User: How does this starting minibinder sit on its target, a putative ubiquitin-conjugating enzyme E2 from Trypanosoma?

Target: MSSLSVKRIGKDLQLVLESIKTSTDVDATKARIISVTSESLYEWTVVSSAPANSIYGTLGHNYELAVLFSDDYPHEHPTVSFTTPIYSPLVTPDGNICEKLIESGWTPDQHASDAIMLVLYKVFEDYAERCEADVHQEARKCLELDPIEYEERVRHFH

Starting design: NEGEEEEEEYEEDLKEFKEQIQEAKEELEEAEKEGDKKALKEAREMLAAVMLMYITFSGDPEYQKAAKELKKKI

Modelled complex:
């Protein structure tokens, strides 16, 4: 039974690769997983696109995430972080995310793609309102007080 | 008895991973015949993934070189 994490992570990798392969529709309101590569089975690099109709989607680039698994997966959720710089109230300047974002709704019957898509949804689509998972308060205050300045910061964040 | 059951389950899992590798190889061969760039990339990604699963599960490096060569082509 020491092999549960390998089998589940491997199954989840196959599932996300198949979902990318069979995706046929583009929804401008949704973030998407574009590709997944794995340096090891426990370490994925995910390339994602922000919704085409969002300020993040108009920048001409995609966003990379790092996804890390432990040997306790799927009982322990994966760790998700951004490796592409992103200005967001939900992401620290170093790319880190509040663990509670995934942890609060995680169940072992979910898949790694569910955790990834939840992060993409919260960060790119559902960020307008103050949230307990906020980790970059300067960005949150900027969004609340000066949305035009917020957009400039998003466009120029490196 | 528990050791025997674990070894039988392990061998069944190994067999299943090898079958998945064979299936992915056949998909790659079909994509090569068609010449579709998207299908080739997808087949290479899936084959590399199932080889990685096997290597990680078994500790056997049999496919390690092949998986690295596939990743270079993606």
């Amino acid at each position: 039974m020491s092999s549960l994490s390998v089998k589940r992570i491997g199954k989840d990798l196959q599932l996300v690769l198949e979902s990318i392969k069979t995706s046929t529709d583009v929804d401008a309101t949704k973030a998407r997983i574009i590709s997944v590569t794995s340096e090891s089975l426990y370490e994925w690099t995910v390339v994602s696109s922000a919704p085409a109709n969002s300020i993040y989607g108009t920048l001409g680039h995609n966003y990379e995430l790092a996804v890390l698994f432990s040997d306790d997966y799927p009982h322990e959720h994966p760790t998700v972080s951004f490796t592409t710089p992103i200005y967001s109230p939900l992401v620290t300047p170093d790319g880190n995310i509040c663990e509670k974002l995934i942890e609060s709704g995680w169940t072992p019957d979910q898949h790694a793609s569910d955790a990834i898509m939840l992060v993409l949804y919260k960060v790119f689509e559902d960020y307008a309102e103050r949230c307990e998972a906020d980790v970059h308060q300067e960005a949150r205050k900027c969004l609340e007080l000066d949305p035009i300045e917020y957009e400039e910061r998003v466009r120029h964040f490196h | 008895n528990e050791g025997e059951e674990e070894e039988e389950e392990y061998e069944e899992d190994l067999k299943e991973f090898k079958e998945q590798i064979q299936e992915a190889k056949e998909e790659l061969e079909e994509a090569e015949k068609e010449g579709d760039k998207k299908a080739l990339k997808e087949a290479r990604e899936m084959l590399a993934a199932v080889m990685l699963m096997y290597i990680t599960f078994s500790g056997d490096p049999e496919y390690q070189k092949a998986a690295k060569e596939l990743k270079k082509k993606i």

Expert: The binder's second helix supplies most of the interface. Its E42, M46, A49, V50, M53 and F57 lie along the target helix running from V6 to K21, while L52 and T56 reach the target's L41 loop. From the binder's first helix, E9 and D13 form salt bridges with target K7, and Q20 hydrogen-bonds to target Q14. In its third helix, K71 hydrogen-bonds to the backbone of target S38.

The structures and outcomes here are all computed, with each effect coming from a comparison of modelled interfaces rather than a measurement.

User: What does the first trial, K38D+A49W+M53L, do?

Expert: It is predicted to impair binding severely, and no reliable pose emerges. In the starting design, K38 grazes target K21, A49 rests on target L13, and M53 covers target G10 and Q14. Tryptophan may be too large for the space alanine occupies, though the three substitutions cannot be separated.

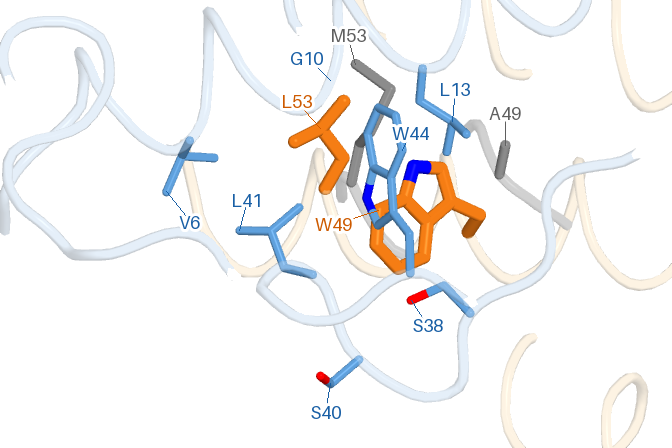
M53L and A49W near target G10, L13 and L41, with old side chains gray, new ones orange and target residues blue. Only one of the repeated predictions is pictured each time, with dashes for its possible hydrogen bonds; some don't hold up in repeat predictions, and the text doesn't count them.

User: And E9P+K38N+F57Y?

Expert: Predicted affinity is far lower, with no dependable placement of the binder. Proline cannot keep E9's salt bridge to target K7 and tends to disrupt helices. Tyrosine adds a hydroxyl to the ring that meets target V6, and asparagine shortens the side chain near target K21. Any of these could contribute.

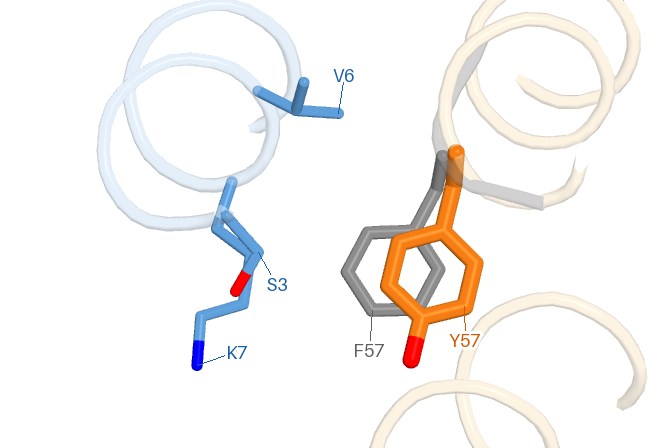
F57Y near target S3, V6 and K7, with the variant laid onto the earlier design's pose.

User: How does D13Q+M46Q+L52N fare?

Expert: It is expected to impair binding greatly, and the pose is again uncertain. D13Q removes a charge paired with target K7. The other substitutions put polar amides where M46 lies against target Q14 and L17 and where L52 meets target S40 and L41, plausibly sacrificing nonpolar packing.

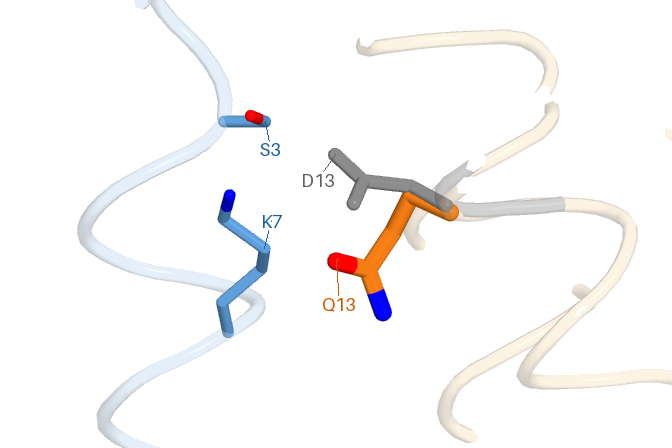
D13Q beside target S3 and K7, with the variant superimposed on the earlier design's pose.

User: What about D13F+F57Y?

Expert: Predicted affinity falls a long way, and the model cannot settle on a pose. Phenylalanine has no charge to offer target K7, and the ring beside target V6 becomes more polar. Both changes at D13 remove its carboxylate, which suggests the salt bridge matters, but neither comes alone.

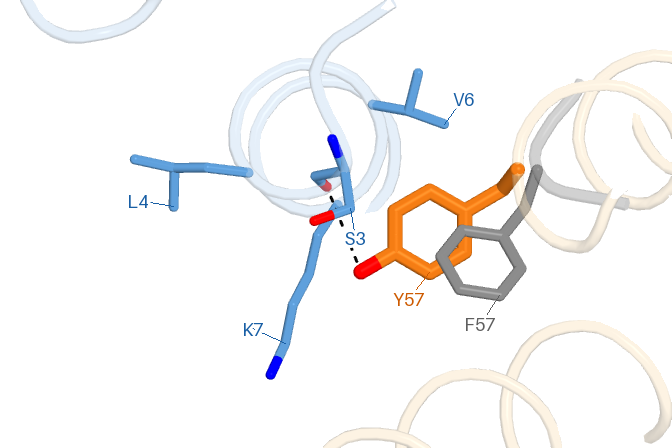
F57Y with target S3, L4, V6 and K7.

User: What happens with A49Y+M53L+T56W, all in the second helix?

Expert: The set is predicted to impair binding heavily, leaving no trustworthy pose. Large rings replace small side chains at A49, against target L13, and T56, against target V6 and L41. Crowding could keep the helix from seating, which says little about leucine in place of M53.

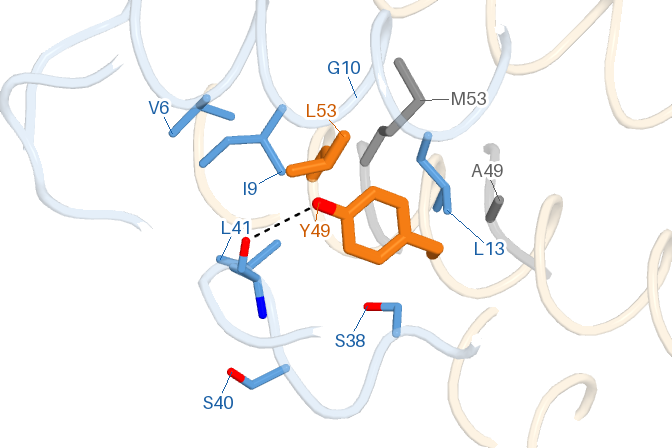
A49Y and M53L among target V6, G10, L13 and L41.

User: And E42R+E45Q+M46L?

Expert: Predicted affinity is much lower. R42 still lies against target K21, but now brings positive charge next to a lysine. Q45 only brushes target L17, as glutamate did. L46 keeps target Q14 but loses methionine's contact with L17. Charge repulsion and lost packing are both plausible causes, and the starting design remains the running best.

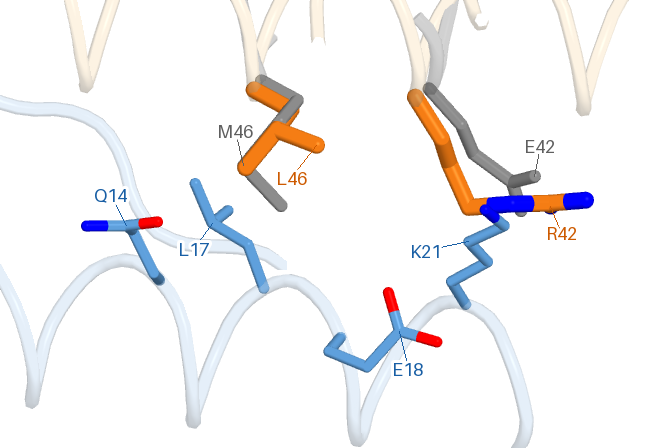
M46L and E42R beside target Q14, L17, E18 and K21.

User: What does E30A+E42V do?

Expert: This pair is predicted to improve binding and becomes the running best. V42 keeps the contact with target K21 and adds L17, so a compact nonpolar side chain seems to suit that patch. Binder K38 now lies against target K21 and hydrogen-bonds to the backbone of target I20 and S23, while binder M53 loses target Q14. Position 30, in the first helix, has no lasting target contact either way. Valine is the likelier contributor, though it is not isolated.

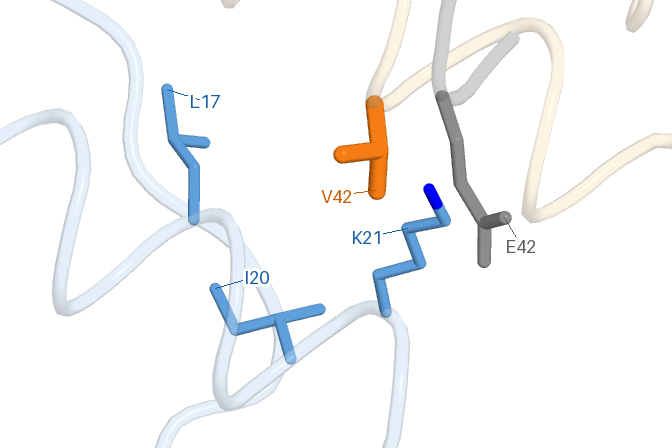
E42V next to target L17, I20 and K21.

User: On that background, how does L40I+M53F do?

Expert: Predicted affinity drops sharply. Position 40 stays off the interface. F53 keeps methionine's contacts with target G10 and L41 and adds I9 and L13, and binder D13 gains a hydrogen bond to target S3. However, binder A49 loses target L13, and binder Q20 loses its hydrogen bond to target Q14. The ring may gain its contacts by displacing its neighbours.

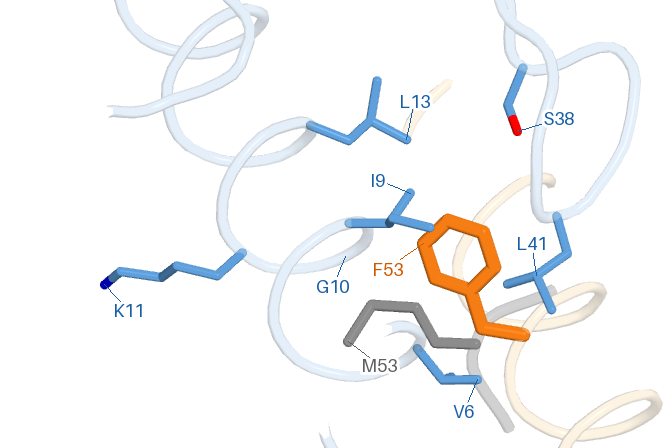
M53F among target I9, G10, L13 and L41.

User: What about E27F+V50T+T56A?

Expert: It is predicted to impair binding badly, with no convincing pose. Threonine adds polarity where V50 rests on target Q14, alanine trims the side chain meeting target L41, and phenylalanine replaces a glutamate that skims target K21. Weaker packing along the second helix is one possible reason.

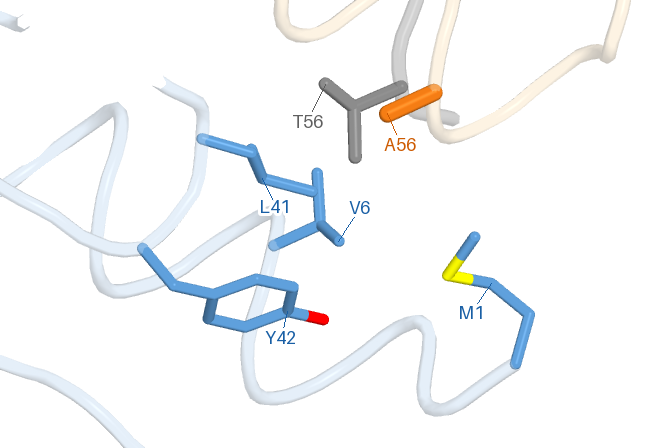
T56A near target M1, V6, L41 and Y42.

User: And V42L+E45R+F57I?

Expert: Here predicted affinity is far lower. L42 keeps target K21 but trades L17 for I20, and binder K38 loses its backbone hydrogen bonds and its packing on target K21. R45 touches target L17 and T37, as E45 does in the running best. I57 keeps target S3 but no longer reaches V6. The losses at both ends of the helix may explain the drop.

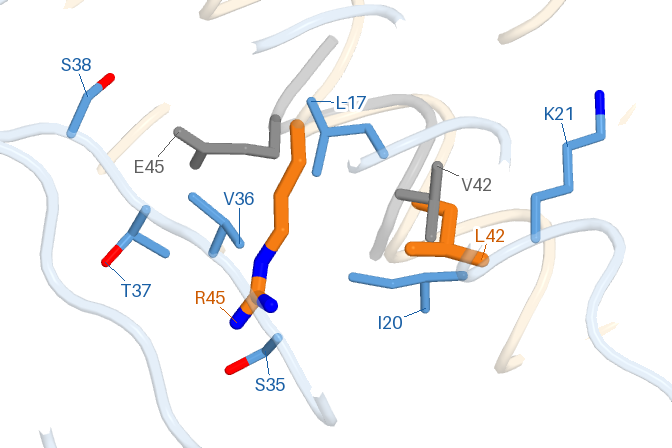
E45R and V42L with target L17, I20, K21 and T37.

User: How does V42E+E45T+F57L turn out?

Expert: It is expected to impair binding greatly, and the pose is unresolved. V42E returns a charge to the patch at target L17 and K21, threonine shortens the side chain over target L17 and T37, and leucine replaces the ring at target S3 and V6. The starting design holds a pose with E42, so that reversal is unlikely to be the whole cause.

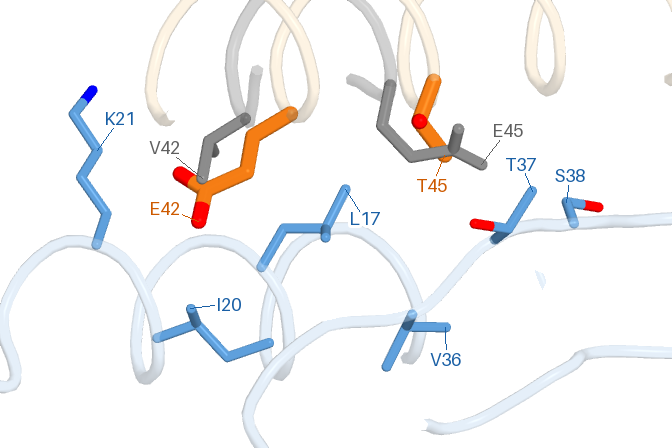
E45T and V42E near target L17, K21 and T37.

User: What does F17N+M53Q+K71R do?

Expert: Predicted affinity is much lower. Methionine's packing on target G10 and L41 gives way to glancing contacts from Q53, suggesting that a polar amide fits this spot poorly. N17 loses phenylalanine's light touch on target K7, and R71 drops the hydrogen bond to target S38 despite keeping the charge. Binder F57 gains target K7, but binder Q20 loses its bond to target Q14.

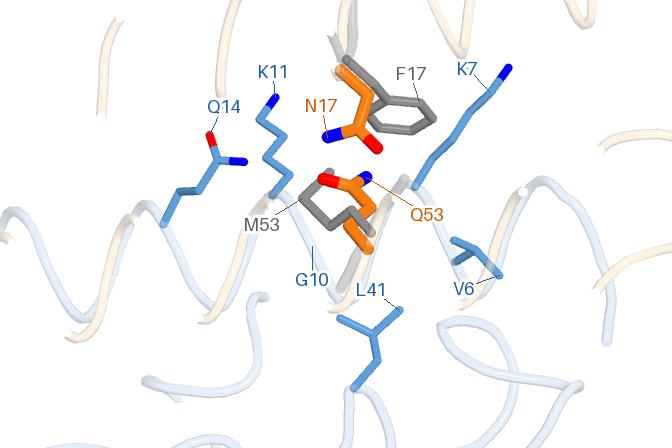
M53Q and F17N with target K7, G10, Q14 and L41.

User: And E27F+L52F+F57Y?

Expert: The combination is predicted to impair binding severely, and no firm pose is found. Phenylalanine adds bulk both near target K21 and where L52 meets target S40. Every variant with tyrosine at 57, beside target V6, lacks a reliable pose, although each has other substitutions too.

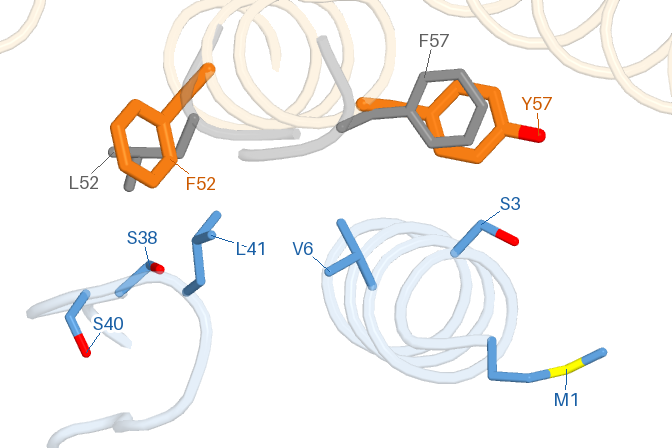
F57Y and L52F near target S3, V6, S40 and L41.

User: What about M53L by itself?

Expert: Predicted affinity is higher, making this the running best. Leucine keeps target G10 and exchanges L41 for V6. Binder F57 shifts from target S3 to K7, and binder V42 loses target L17. Glycine leaves a hollow on the target helix, which leucine may fill more snugly than flexible methionine, without phenylalanine's bulk or glutamine's polarity. The earlier losses involving M53L therefore probably stem from its companions, both times including a large ring at 49, though the background also differs.

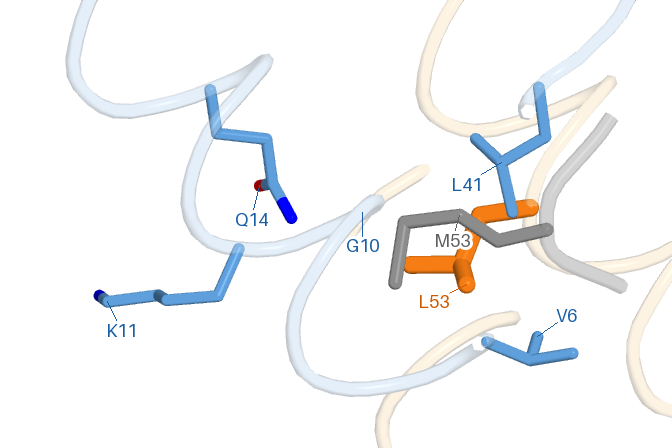
M53L beside target V6, G10, Q14 and L41.

User: How does I55V+A67W+K68R fare?

Expert: It is predicted to improve binding, and all three substitutions carry forward. W67, in the third helix, lies against target E39, where alanine made no lasting contact. Its broad ring plausibly extends the interface over the glutamate's carbon chain. Positions 55 and 68 stay clear of the target, and binder E45 loses target T37. Tryptophan is the most visible explanation, but indirect help from the others is possible.

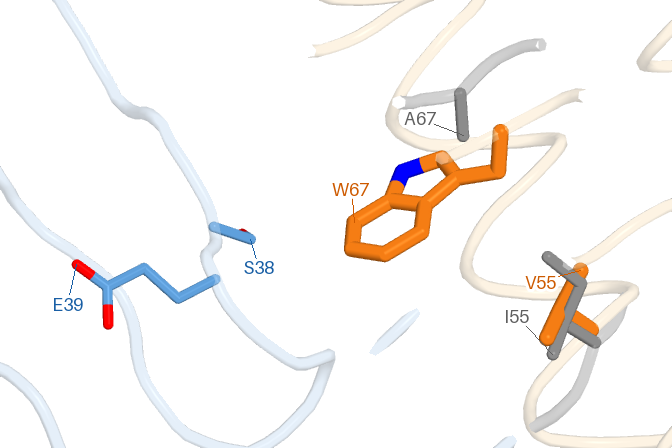
A67W and I55V with target S38 and E39.

User: And K41M+T56F?

Expert: Predicted affinity is far lower. M41 reaches target S35, which lysine did not, while F56 keeps target V6 but loses L41. Binder V42, E45 and L53 pick up target L17, T37 and L41 respectively, yet binder F17 loses target K7 and binder V50 loses target Q14. The ring may shift the helix, but the contacts do not clearly explain so large a drop.

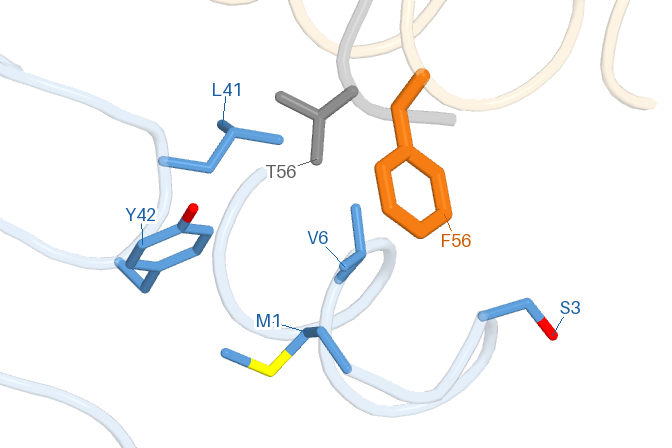
T56F near target V6, L41 and Y42.

User: Which design comes out best overall?

Expert: The one carrying E30A+E42V+M53L+I55V+A67W+K68R. Its predicted affinity is far higher than the starting design's, and its interface is modelled with confidence.

Final design: NEGEEEEEEYEEDLKEFKEQIQEAKEELEAAEKEGDKKALKVAREMLAAVMLLYVTFSGDPEYQKAWRELKKKI

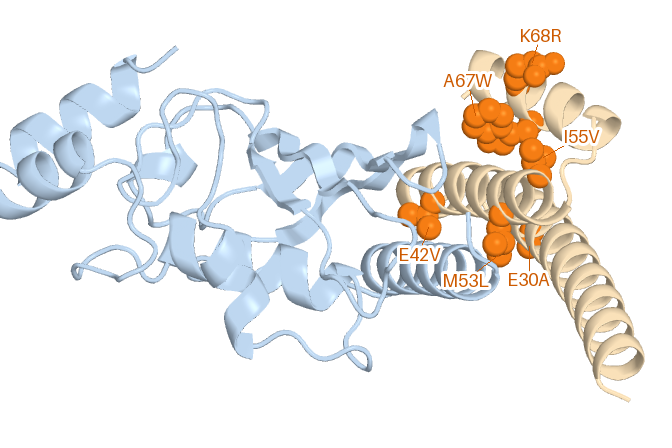
The whole final complex, with the target pale blue, the binder pale orange and side chains that differ from the start as orange spheres.

User: What does this target want from a binder?

Expert: The predictions favor a largely nonpolar helix face with closely matched side-chain sizes. Leucine at 53, over target V6 and G10, has the most direct support. Around it, they favor small A49 at target L13, M46 and V50 at target Q14, L52 and T56 at target L41, and F57 at target V6 and K7. Compact V42 suits target K21, and the large W67 suits target E39 at the edge.

Polar anchors surround that face: acidic D13 for target K7, Q20 for target Q14, K38 for the backbone of target I20 and S23, and K71 for the backbone of target S38.

The predictions disfavor rings at 49, 52, 53 and 56, polar replacements at 46, 50, 52 and 53, positive charge at 42, and giving up D13 or F57. These warnings come from combined substitutions, so each is tentative.